# A nanobody on the helical face of acylphosphatase

The starting design is a nanobody that rests all three CDR loops, and some framework, against acylphosphatase from Desulfobulbales.

Target: MSAQRMRALVHGQVQGVFFREHTRRQAHALDLRGWVRNRPDGTVETVFEGTPQSVSRMSSWLWLGSPMARVLRVETNEEVIGDLLPSGFEIRF

Starting nanobody: QVQLQESGGGLVQAGGSLRLSCAASGNTSGLNLMGWYRQAPGKEREFVAAIDRDGYAIYADSVKGRFTISRDNAKNTVYLQMNSLKPEDTAVYYCASLNRQYWGQGTQVTVSS

Computed backbone of the complex, before any changes:
């Protein structure tokens, strides 16, 4: 199966609620590589790459997020895979 | 346009079970992530469970192991089986298409002790 890369922006009460750490845990469980960061506009941005099934499941999970998050909207865009992502999944600042 | 209609709510004793249904009608071709939210009096609406077109389900921690979400894509219907109900589960339950932002009118679930 070929890899798929997805970029997502998560809107809501999603910063200061351990969202990035839970995203990293979920990505590990789904064998995804990529990263997650807080944006200055209050959103969480994440890029994740792996099998299409794992990418789809991560995209769905982002609507739940961390236990204290209140997710209002998830925007997703598939990206062309060009540059390599780091191995594993990291929190960026 | 999509219309979502909930059914199956009612009054039940603690420890009991209910099965909610959500039928989607209209232009349903773009529906993917479907799920349930609930709102108790004086509280914010909270996520309960969701299921995507492929059957992958996600649950709030408060309902894991007690509630099961499922769907019948041929009937455009999503179900929420609620077992081991607690008074804390009392709320209006809303069906939603999360990716398309459609909401049903809600169905009342009341769990007496």
């Amino acid at each position: 199966m070929s890899a798929q890369r997805m970029r997502a922006l998560v809107h809501g009460q999603v910063q200061g609620v351990f969202f990035r750490e839970h995203t990293r845990r979920q990505a590990h469980a789904l064998d995804l590589r990529g990263w997650v960061r807080n944006r200055p506009d209050g959103t969480v941005e994440t890029v994740f790459e792996g099998t299409p099934q794992s990418v789809s499941r991560m995209s769905s999970w982002l609507w739940l997020g961390s236990p204290m998050a209140r997710v209002l909207r998830v925007e997703t865009n598939e990206e062309v895979i060009g540059d390599l992502l780091p191995s594993g999944f990291e929190i960026r600042f | 346009q999509v219309q979502l209609q909930e059914s199956g709510g009612g009054l039940v004793q603690a420890g009991g079970s209910l099965r909610l249904s959500c039928a989607a009608s209209g232009n349903t071709s773009g529906l993917n992530l479907m799920g349930w939210y609930r709102q108790a009096p004086g509280k914010e609406r909270e996520f309960v469970a969701a299921i995507d077109r492929d059957g992958y389900a996600i649950y709030a921690d408060s309902v894991k192991g007690r509630f099961t979400i499922s769907r019948d894509n041929a009937k455009n219907t999503v179900y929420l089986q609620m077992n081991s109900l607690k008074p804390e589960d009392t709320a209006v339950y809303y069906c939603a298409s999360l990716n398309r932002q459609y909401w049903g009118q809600g169905t009342q679930v009341t769990v007496s002790s």

Numbering is sequential along each chain, not an antibody scheme. Nanobody Leu33 (CDR1), Tyr56 and Ile58 (CDR2), Leu98 (CDR3) and framework Phe47 cover a helical patch of target Arg57, Ser60, Trp61, Trp63 and Leu64. Framework Glu44 forms a salt bridge with target Arg70.

All structures and binding changes here are computed predictions, and none is confirmed by measurement. Each mutant is compared with the template, the best design so far. Residues belong to the nanobody unless marked as the target's.

## The loops against the helix

Problem: What does p.Leu33Ile + p.Tyr56Gln + p.Tyr59Val + p.Asn99Asp do? Leu33 contacts target Ser60 and Trp63, and Tyr56 target Arg57 and Ser60. Tyr59 and Asn99 graze target Leu64 and Trp63, respectively.

Solution: It is predicted to impair binding severely. No reliable pose emerges, and no single swap can be blamed.

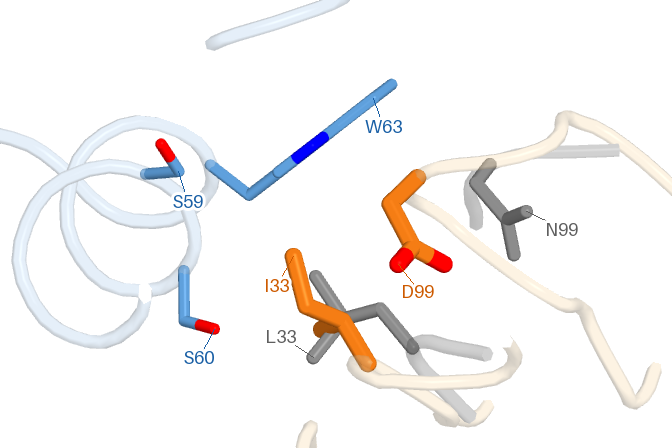
p.Leu33Ile and p.Asn99Asp near target Ser59, Ser60 and Trp63, with old side chains gray, new ones orange and target residues blue. In every panel, a dashed line is a polar contact in that particular model; some don't hold up in repeat predictions, and the text doesn't count them.

Problem: Tyr56 lies against target Arg57 and Ser60. How does p.Tyr56Trp fare?

Solution: This swap is predicted to boost binding and joins the template. Trp56 packs against target Arg57 and Trp61, probably helped by its broader ring. The pose shifts: Leu98 gains target Leu64 and Asn99 gains target Trp63, while Leu33's packing and the Glu44 salt bridge go.

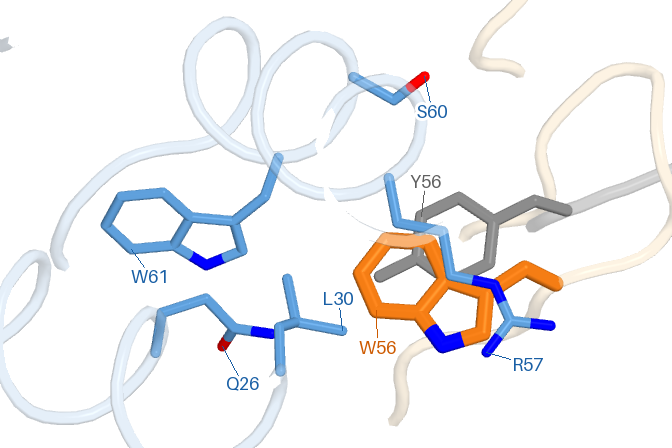
p.Tyr56Trp with target Gln26, Leu30, Arg57, Ser60 and Trp61.

Problem: What about p.Asp52Lys + p.Leu98Ile? Asp52, in CDR2, skims target Arg57 and Ser60, while Leu98 sits on target Trp63 and Leu64.

Solution: The pair is predicted to diminish binding greatly, leaving no trustworthy pose. Lysine may be repelled by target Arg57.

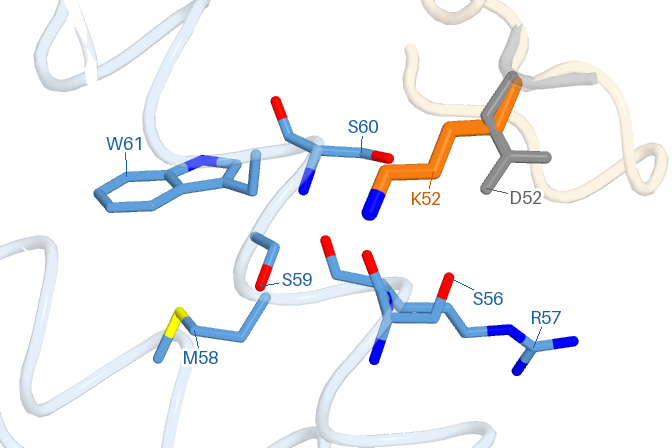
p.Asp52Lys overlaid on the template's pose, near target Arg57, Ser60 and Trp61.

Problem: Trp56 contacts target Arg57 and Trp61, and Asn99 target Trp63. Leu33 brushes target Ser60, Trp63 and Leu64, and Gln101 target Trp63, Val71 and Leu72. What follows from p.Leu33Met + p.Trp56Glu + p.Asn99Val + p.Gln101Leu?

Solution: These swaps are predicted to impair binding sharply, and the placement becomes uncertain. Losing the ring at 56 is one possible cause.

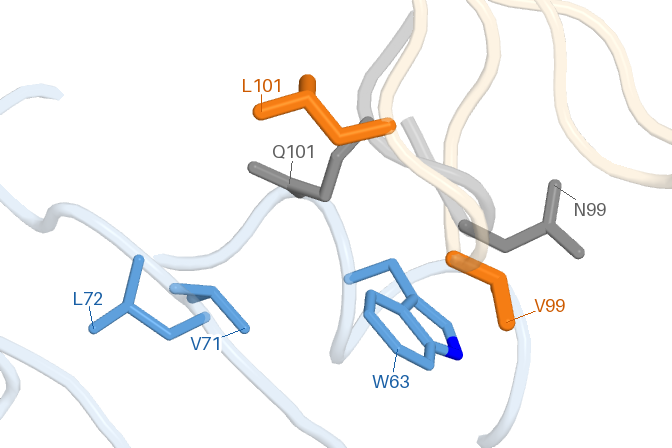
p.Gln101Leu and p.Asn99Val overlaid on the template's pose, beside target Trp63, Val71 and Leu72.

Problem: How does p.Asp52Asn + p.Ile58Arg compare? Asp52 lightly touches target Arg57 and Ser60, and Ile58 rests on target Leu64.

Solution: It is predicted to diminish binding drastically, with no dependable pose. Arginine may suit that greasy spot poorly, though Asp52's charge disappears too.

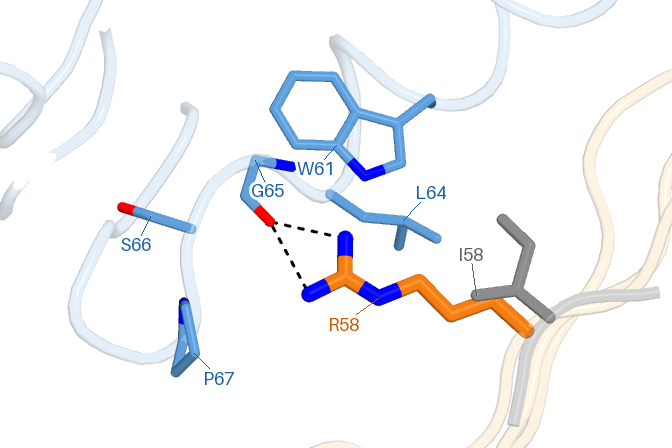
p.Ile58Arg near target Trp61, Leu64 and Pro67.

## Around target Ser60 and Leu64

Problem: With Asp52 at the edge of target Arg57 and Ser60, and Leu98 on target Trp63 and Leu64, what does p.Asp52Ile + p.Leu98Ile do?

Solution: The mutant is predicted to improve binding and becomes the template. Ile52 packs against target Arg57, and Ile98 keeps target Leu64. Asn32 gains a hydrogen bond to target Ser60, and Leu33 regains target Ser60 and Trp63. Only position 52 separates this from the lysine mutant, suggesting that isoleucine better suits the arginine's hydrocarbon stem.

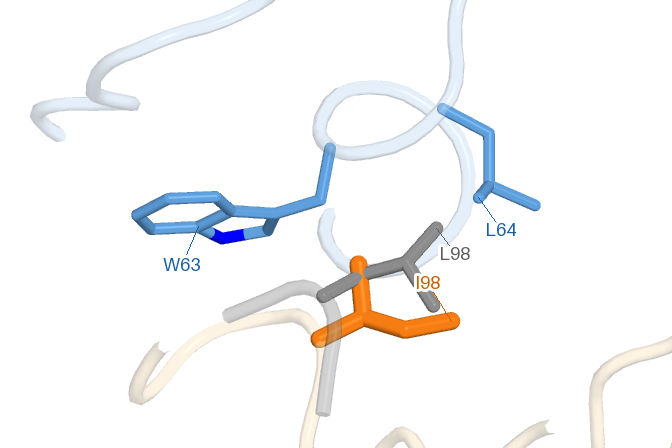
p.Leu98Ile beside target Trp63 and Leu64.

Problem: Ile98 leans on target Leu64. What is the effect of p.Ile98Thr?

Solution: Threonine is predicted to impair binding. It contacts target Trp63 instead, Leu33 trades target Trp63 for Leu64, and Arg100 gains hydrogen bonds to the target backbone. A polar hydroxyl may sit poorly on this hydrophobic patch.

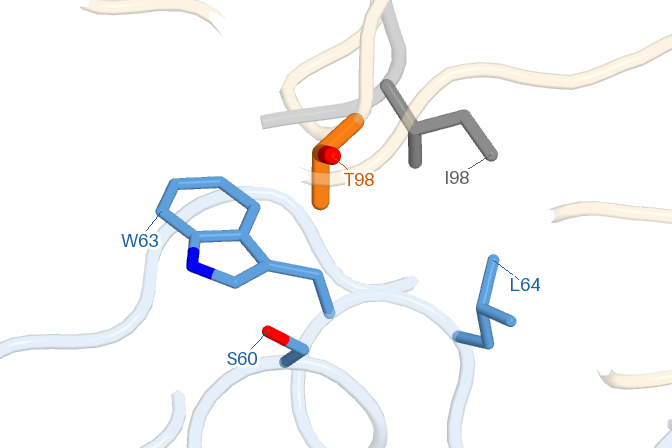
p.Ile98Thr with target Ser60, Trp63 and Leu64.

Problem: What happens with p.Asn32Lys, where Asn32 hydrogen-bonds to target Ser60?

Solution: The swap is predicted to diminish binding. Lys32 finds no lasting partner, Leu33 loses target Ser60 and Ile58 loses target Trp61. Gln101 gains a backbone hydrogen bond to target Val71, but that apparently cannot replace what the short amide provides.

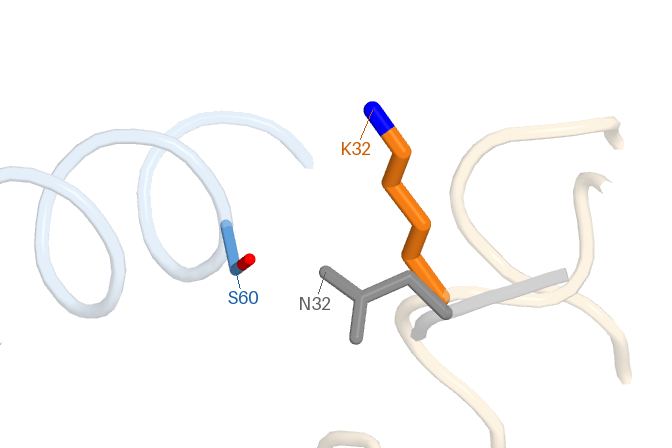
p.Asn32Lys beside target Ser60.

## CDR2 and target Arg57

Problem: Asn32 bonds to target Ser60 and Ile52 contacts target Arg57. Trp56 now spans target Gln26, Leu30, Arg57 and Trp61, and Ile58 covers target Trp61 and Leu64. How does p.Asn32Gly + p.Ile52Phe + p.Trp56Leu + p.Ile58Val fare?

Solution: It is predicted to impair binding heavily. Phe52 reaches target Arg57 and Trp61, but Leu56 keeps only target Arg57, and Gly32 and Val58 hold nothing steadily. Shrinking three contact residues probably outweighs the gains elsewhere.

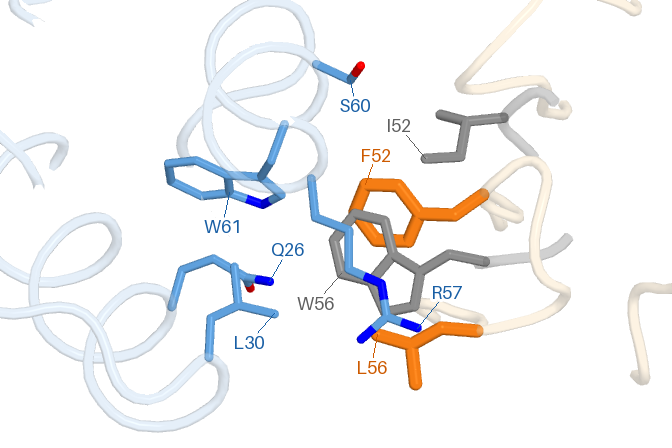
p.Trp56Leu and p.Ile52Phe with target Gln26, Leu30, Arg57, Ser60 and Trp61.

Problem: What about p.Ala50Ile + p.Trp56Ile? Ala50 grazes target Leu64, and Trp56 covers target Gln26, Leu30, Arg57 and Trp61.

Solution: Together they are predicted to diminish binding steeply, and no credible pose remains. Crowding at 50 or the missing ring at 56 could be responsible.

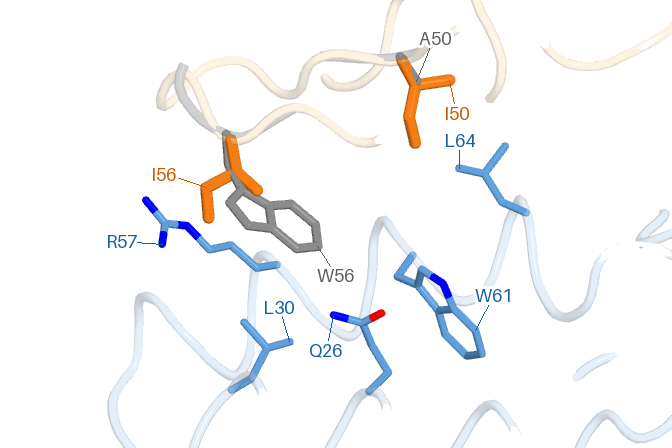
p.Trp56Ile and p.Ala50Ile overlaid on the template's pose, near target Leu30, Arg57, Trp61 and Leu64.

Problem: Asp54 forms a salt bridge with target Arg57. What does p.Asp54Gln do?

Solution: This lone swap is predicted to impair binding severely, with no convincing pose. Neutral glutamine cannot form the salt bridge, which likely anchors the loop.

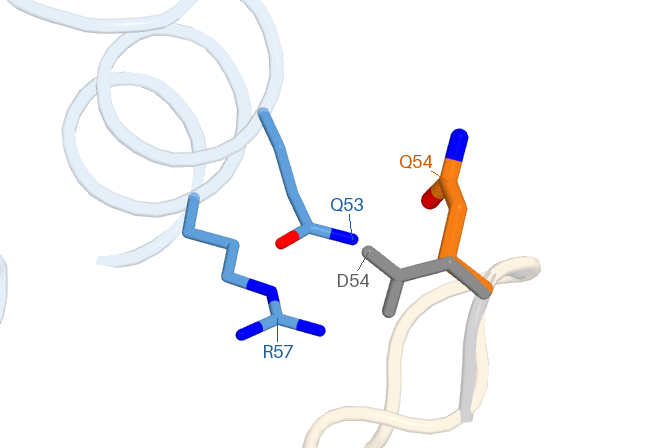
p.Asp54Gln overlaid on the template's pose, near target Gln53 and Arg57.

Problem: Leu33 contacts target Ser60 and Trp63, Asp54 pairs with target Arg57, and Ile58 covers target Trp61 and Leu64. Gln101 skims target Trp63, Val71 and Leu72. How does p.Leu33Phe + p.Asp54Ser + p.Ile58Thr + p.Gln101Gly compare?

Solution: The set is predicted to diminish binding greatly and yields no reliable placement. Losing Asp54 might suffice, though the other swaps may contribute.

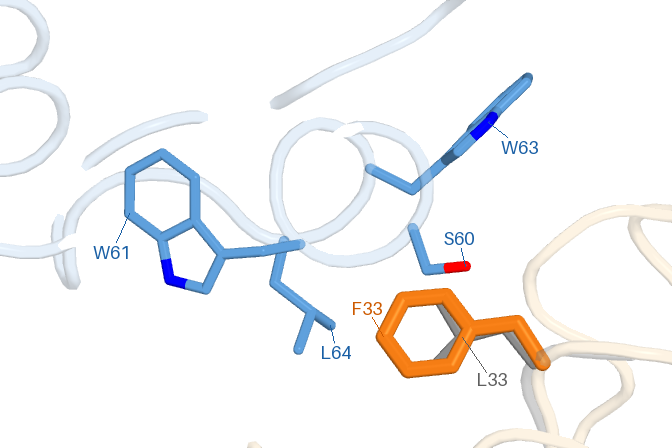
p.Leu33Phe overlaid on the template's pose, near target Ser60, Trp61, Trp63 and Leu64.

Problem: What follows from p.Asp54Val + p.Asn99Pro, given Asp54's salt bridge to target Arg57 and Asn99's contact with target Trp63?

Solution: It is predicted to impair binding sharply. Pro99 still meets target Trp63 and Arg100 bonds to the backbone of target Ala69, but Val54 has no stable contact, and Asn32 and Leu33 lose their hold. The missing charge is again a likely cause.

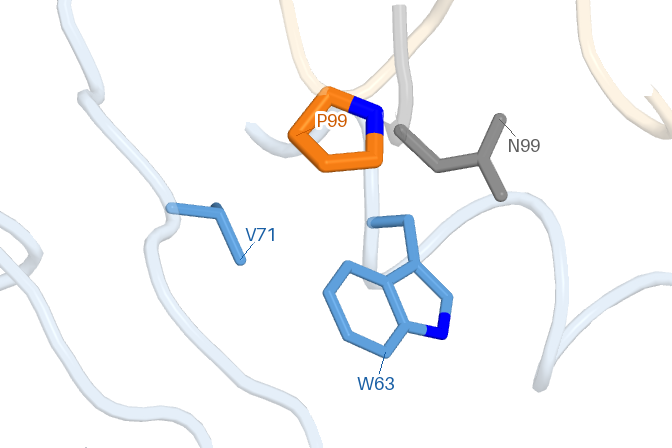
p.Asn99Pro near target Trp63 and Val71, with the template overlaid on the mutant's pose.

## From target Gln26 to Trp63

Problem: Trp56 covers target Gln26, Leu30, Arg57 and Trp61, while Ala57 has no steady partner. Asn99 rests on target Trp63, and Gln101 brushes target Trp63, Val71 and Leu72. What does p.Trp56Tyr + p.Ala57Pro + p.Asn99Glu + p.Gln101Asn do?

Solution: The combination is predicted to boost binding, so all four swaps carry forward. Tyr56 hydrogen-bonds to target Gln26 and packs against target Leu30 and Arg57. Glu99 keeps target Trp63, while Pro57 and Asn101 make no lasting contact. Ile52 gains target Ser60, and Leu33 loses its packing. Tryptophan outdoes tyrosine in the starting design, so any tyrosine advantage probably depends on context, and no swap earns the credit alone.

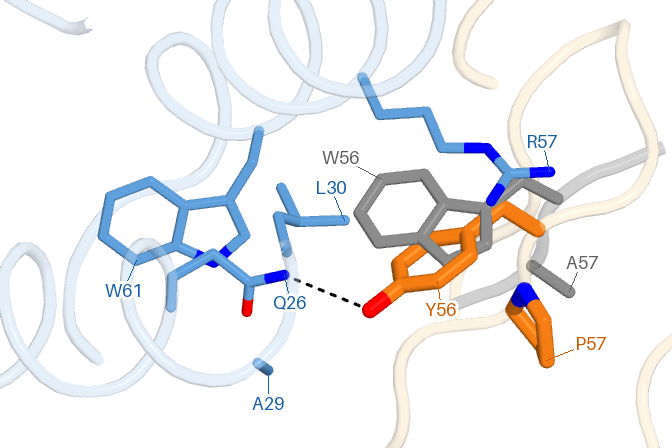
p.Trp56Tyr and p.Ala57Pro with target Gln26, Leu30, Arg57 and Trp61.

Problem: Ile98 now only grazes target Trp63. How does p.Ile98Pro fare?

Solution: It is predicted to leave binding essentially unchanged, and the template stays. Pro98 skims target Trp63 and Leu64, while Leu33 and Ala50 settle onto target Leu64. With so little contact, another nonpolar residue seems to serve equally well.

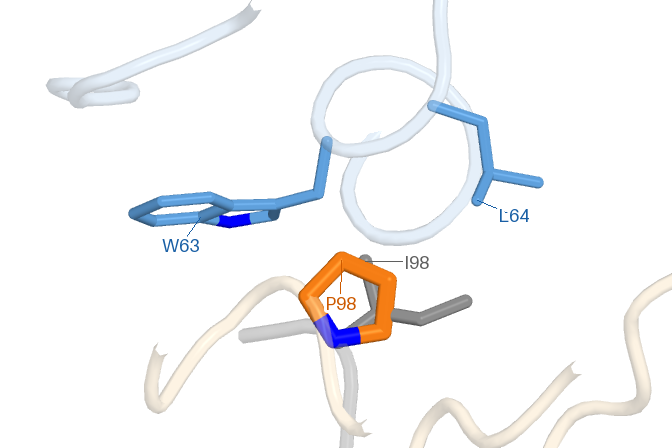
p.Ile98Pro beside target Trp63 and Leu64.

Problem: Ile52 lies against target Arg57 and Ser60. What about p.Ile52Phe?

Solution: Phenylalanine is predicted to diminish binding greatly. It keeps both contacts, and some others appear, but Tyr56 loses its bond to target Gln26 and Ile58 loses target Trp61. The bulky ring may displace its neighbors.

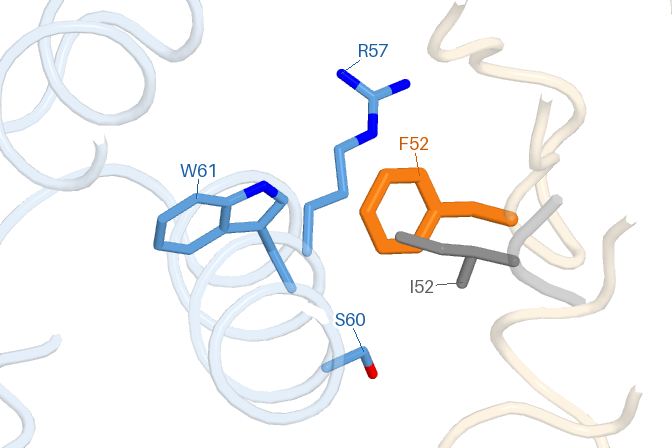
p.Ile52Phe with target Arg57, Ser60 and Trp61.

## The whole interface

The best design is the start plus p.Asp52Ile + p.Ala57Pro + p.Leu98Ile + p.Asn99Glu + p.Gln101Asn, with position 56 back at tyrosine. It is predicted to improve binding greatly over the start, and its modelled interface is confident.

Final nanobody: QVQLQESGGGLVQAGGSLRLSCAASGNTSGLNLMGWYRQAPGKEREFVAAIIRDGYPIYADSVKGRFTISRDNAKNTVYLQMNSLKPEDTAVYYCASIERNYWGQGTQVTVSS

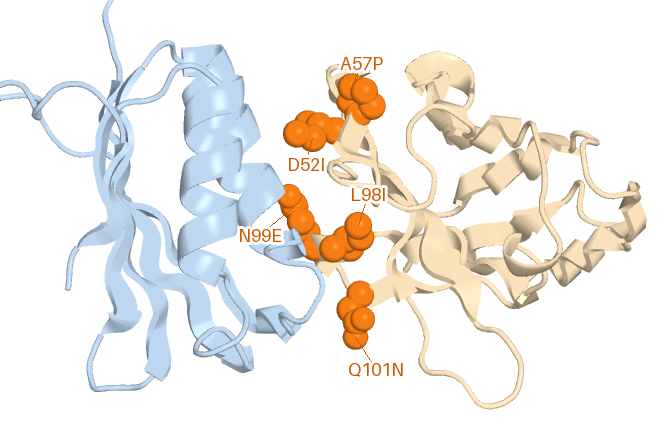
The final complex, with the target pale blue, the nanobody pale orange and side chains that differ from the start as orange spheres.

The predictions favor surrounding target Arg57 with aspartate at 54 for the salt bridge, isoleucine at 52 for packing, and an aromatic ring at 56 that also reaches target Gln26 and Leu30. They favor Asn32 for its hydrogen bond to target Ser60. On the hydrophobic patch, Ile58 covers target Trp61 and Leu64, Phe47 adds to the Leu64 contact, and Glu99 rests on target Trp63. Position 98 seems to prefer a nonpolar side chain.

They argue against removing the charge at 54, phenylalanine or lysine at 52, lysine at 32 and threonine at 98. Non-aromatic residues at 56 and replacements for Ile58 also look risky, though these appear only alongside other swaps.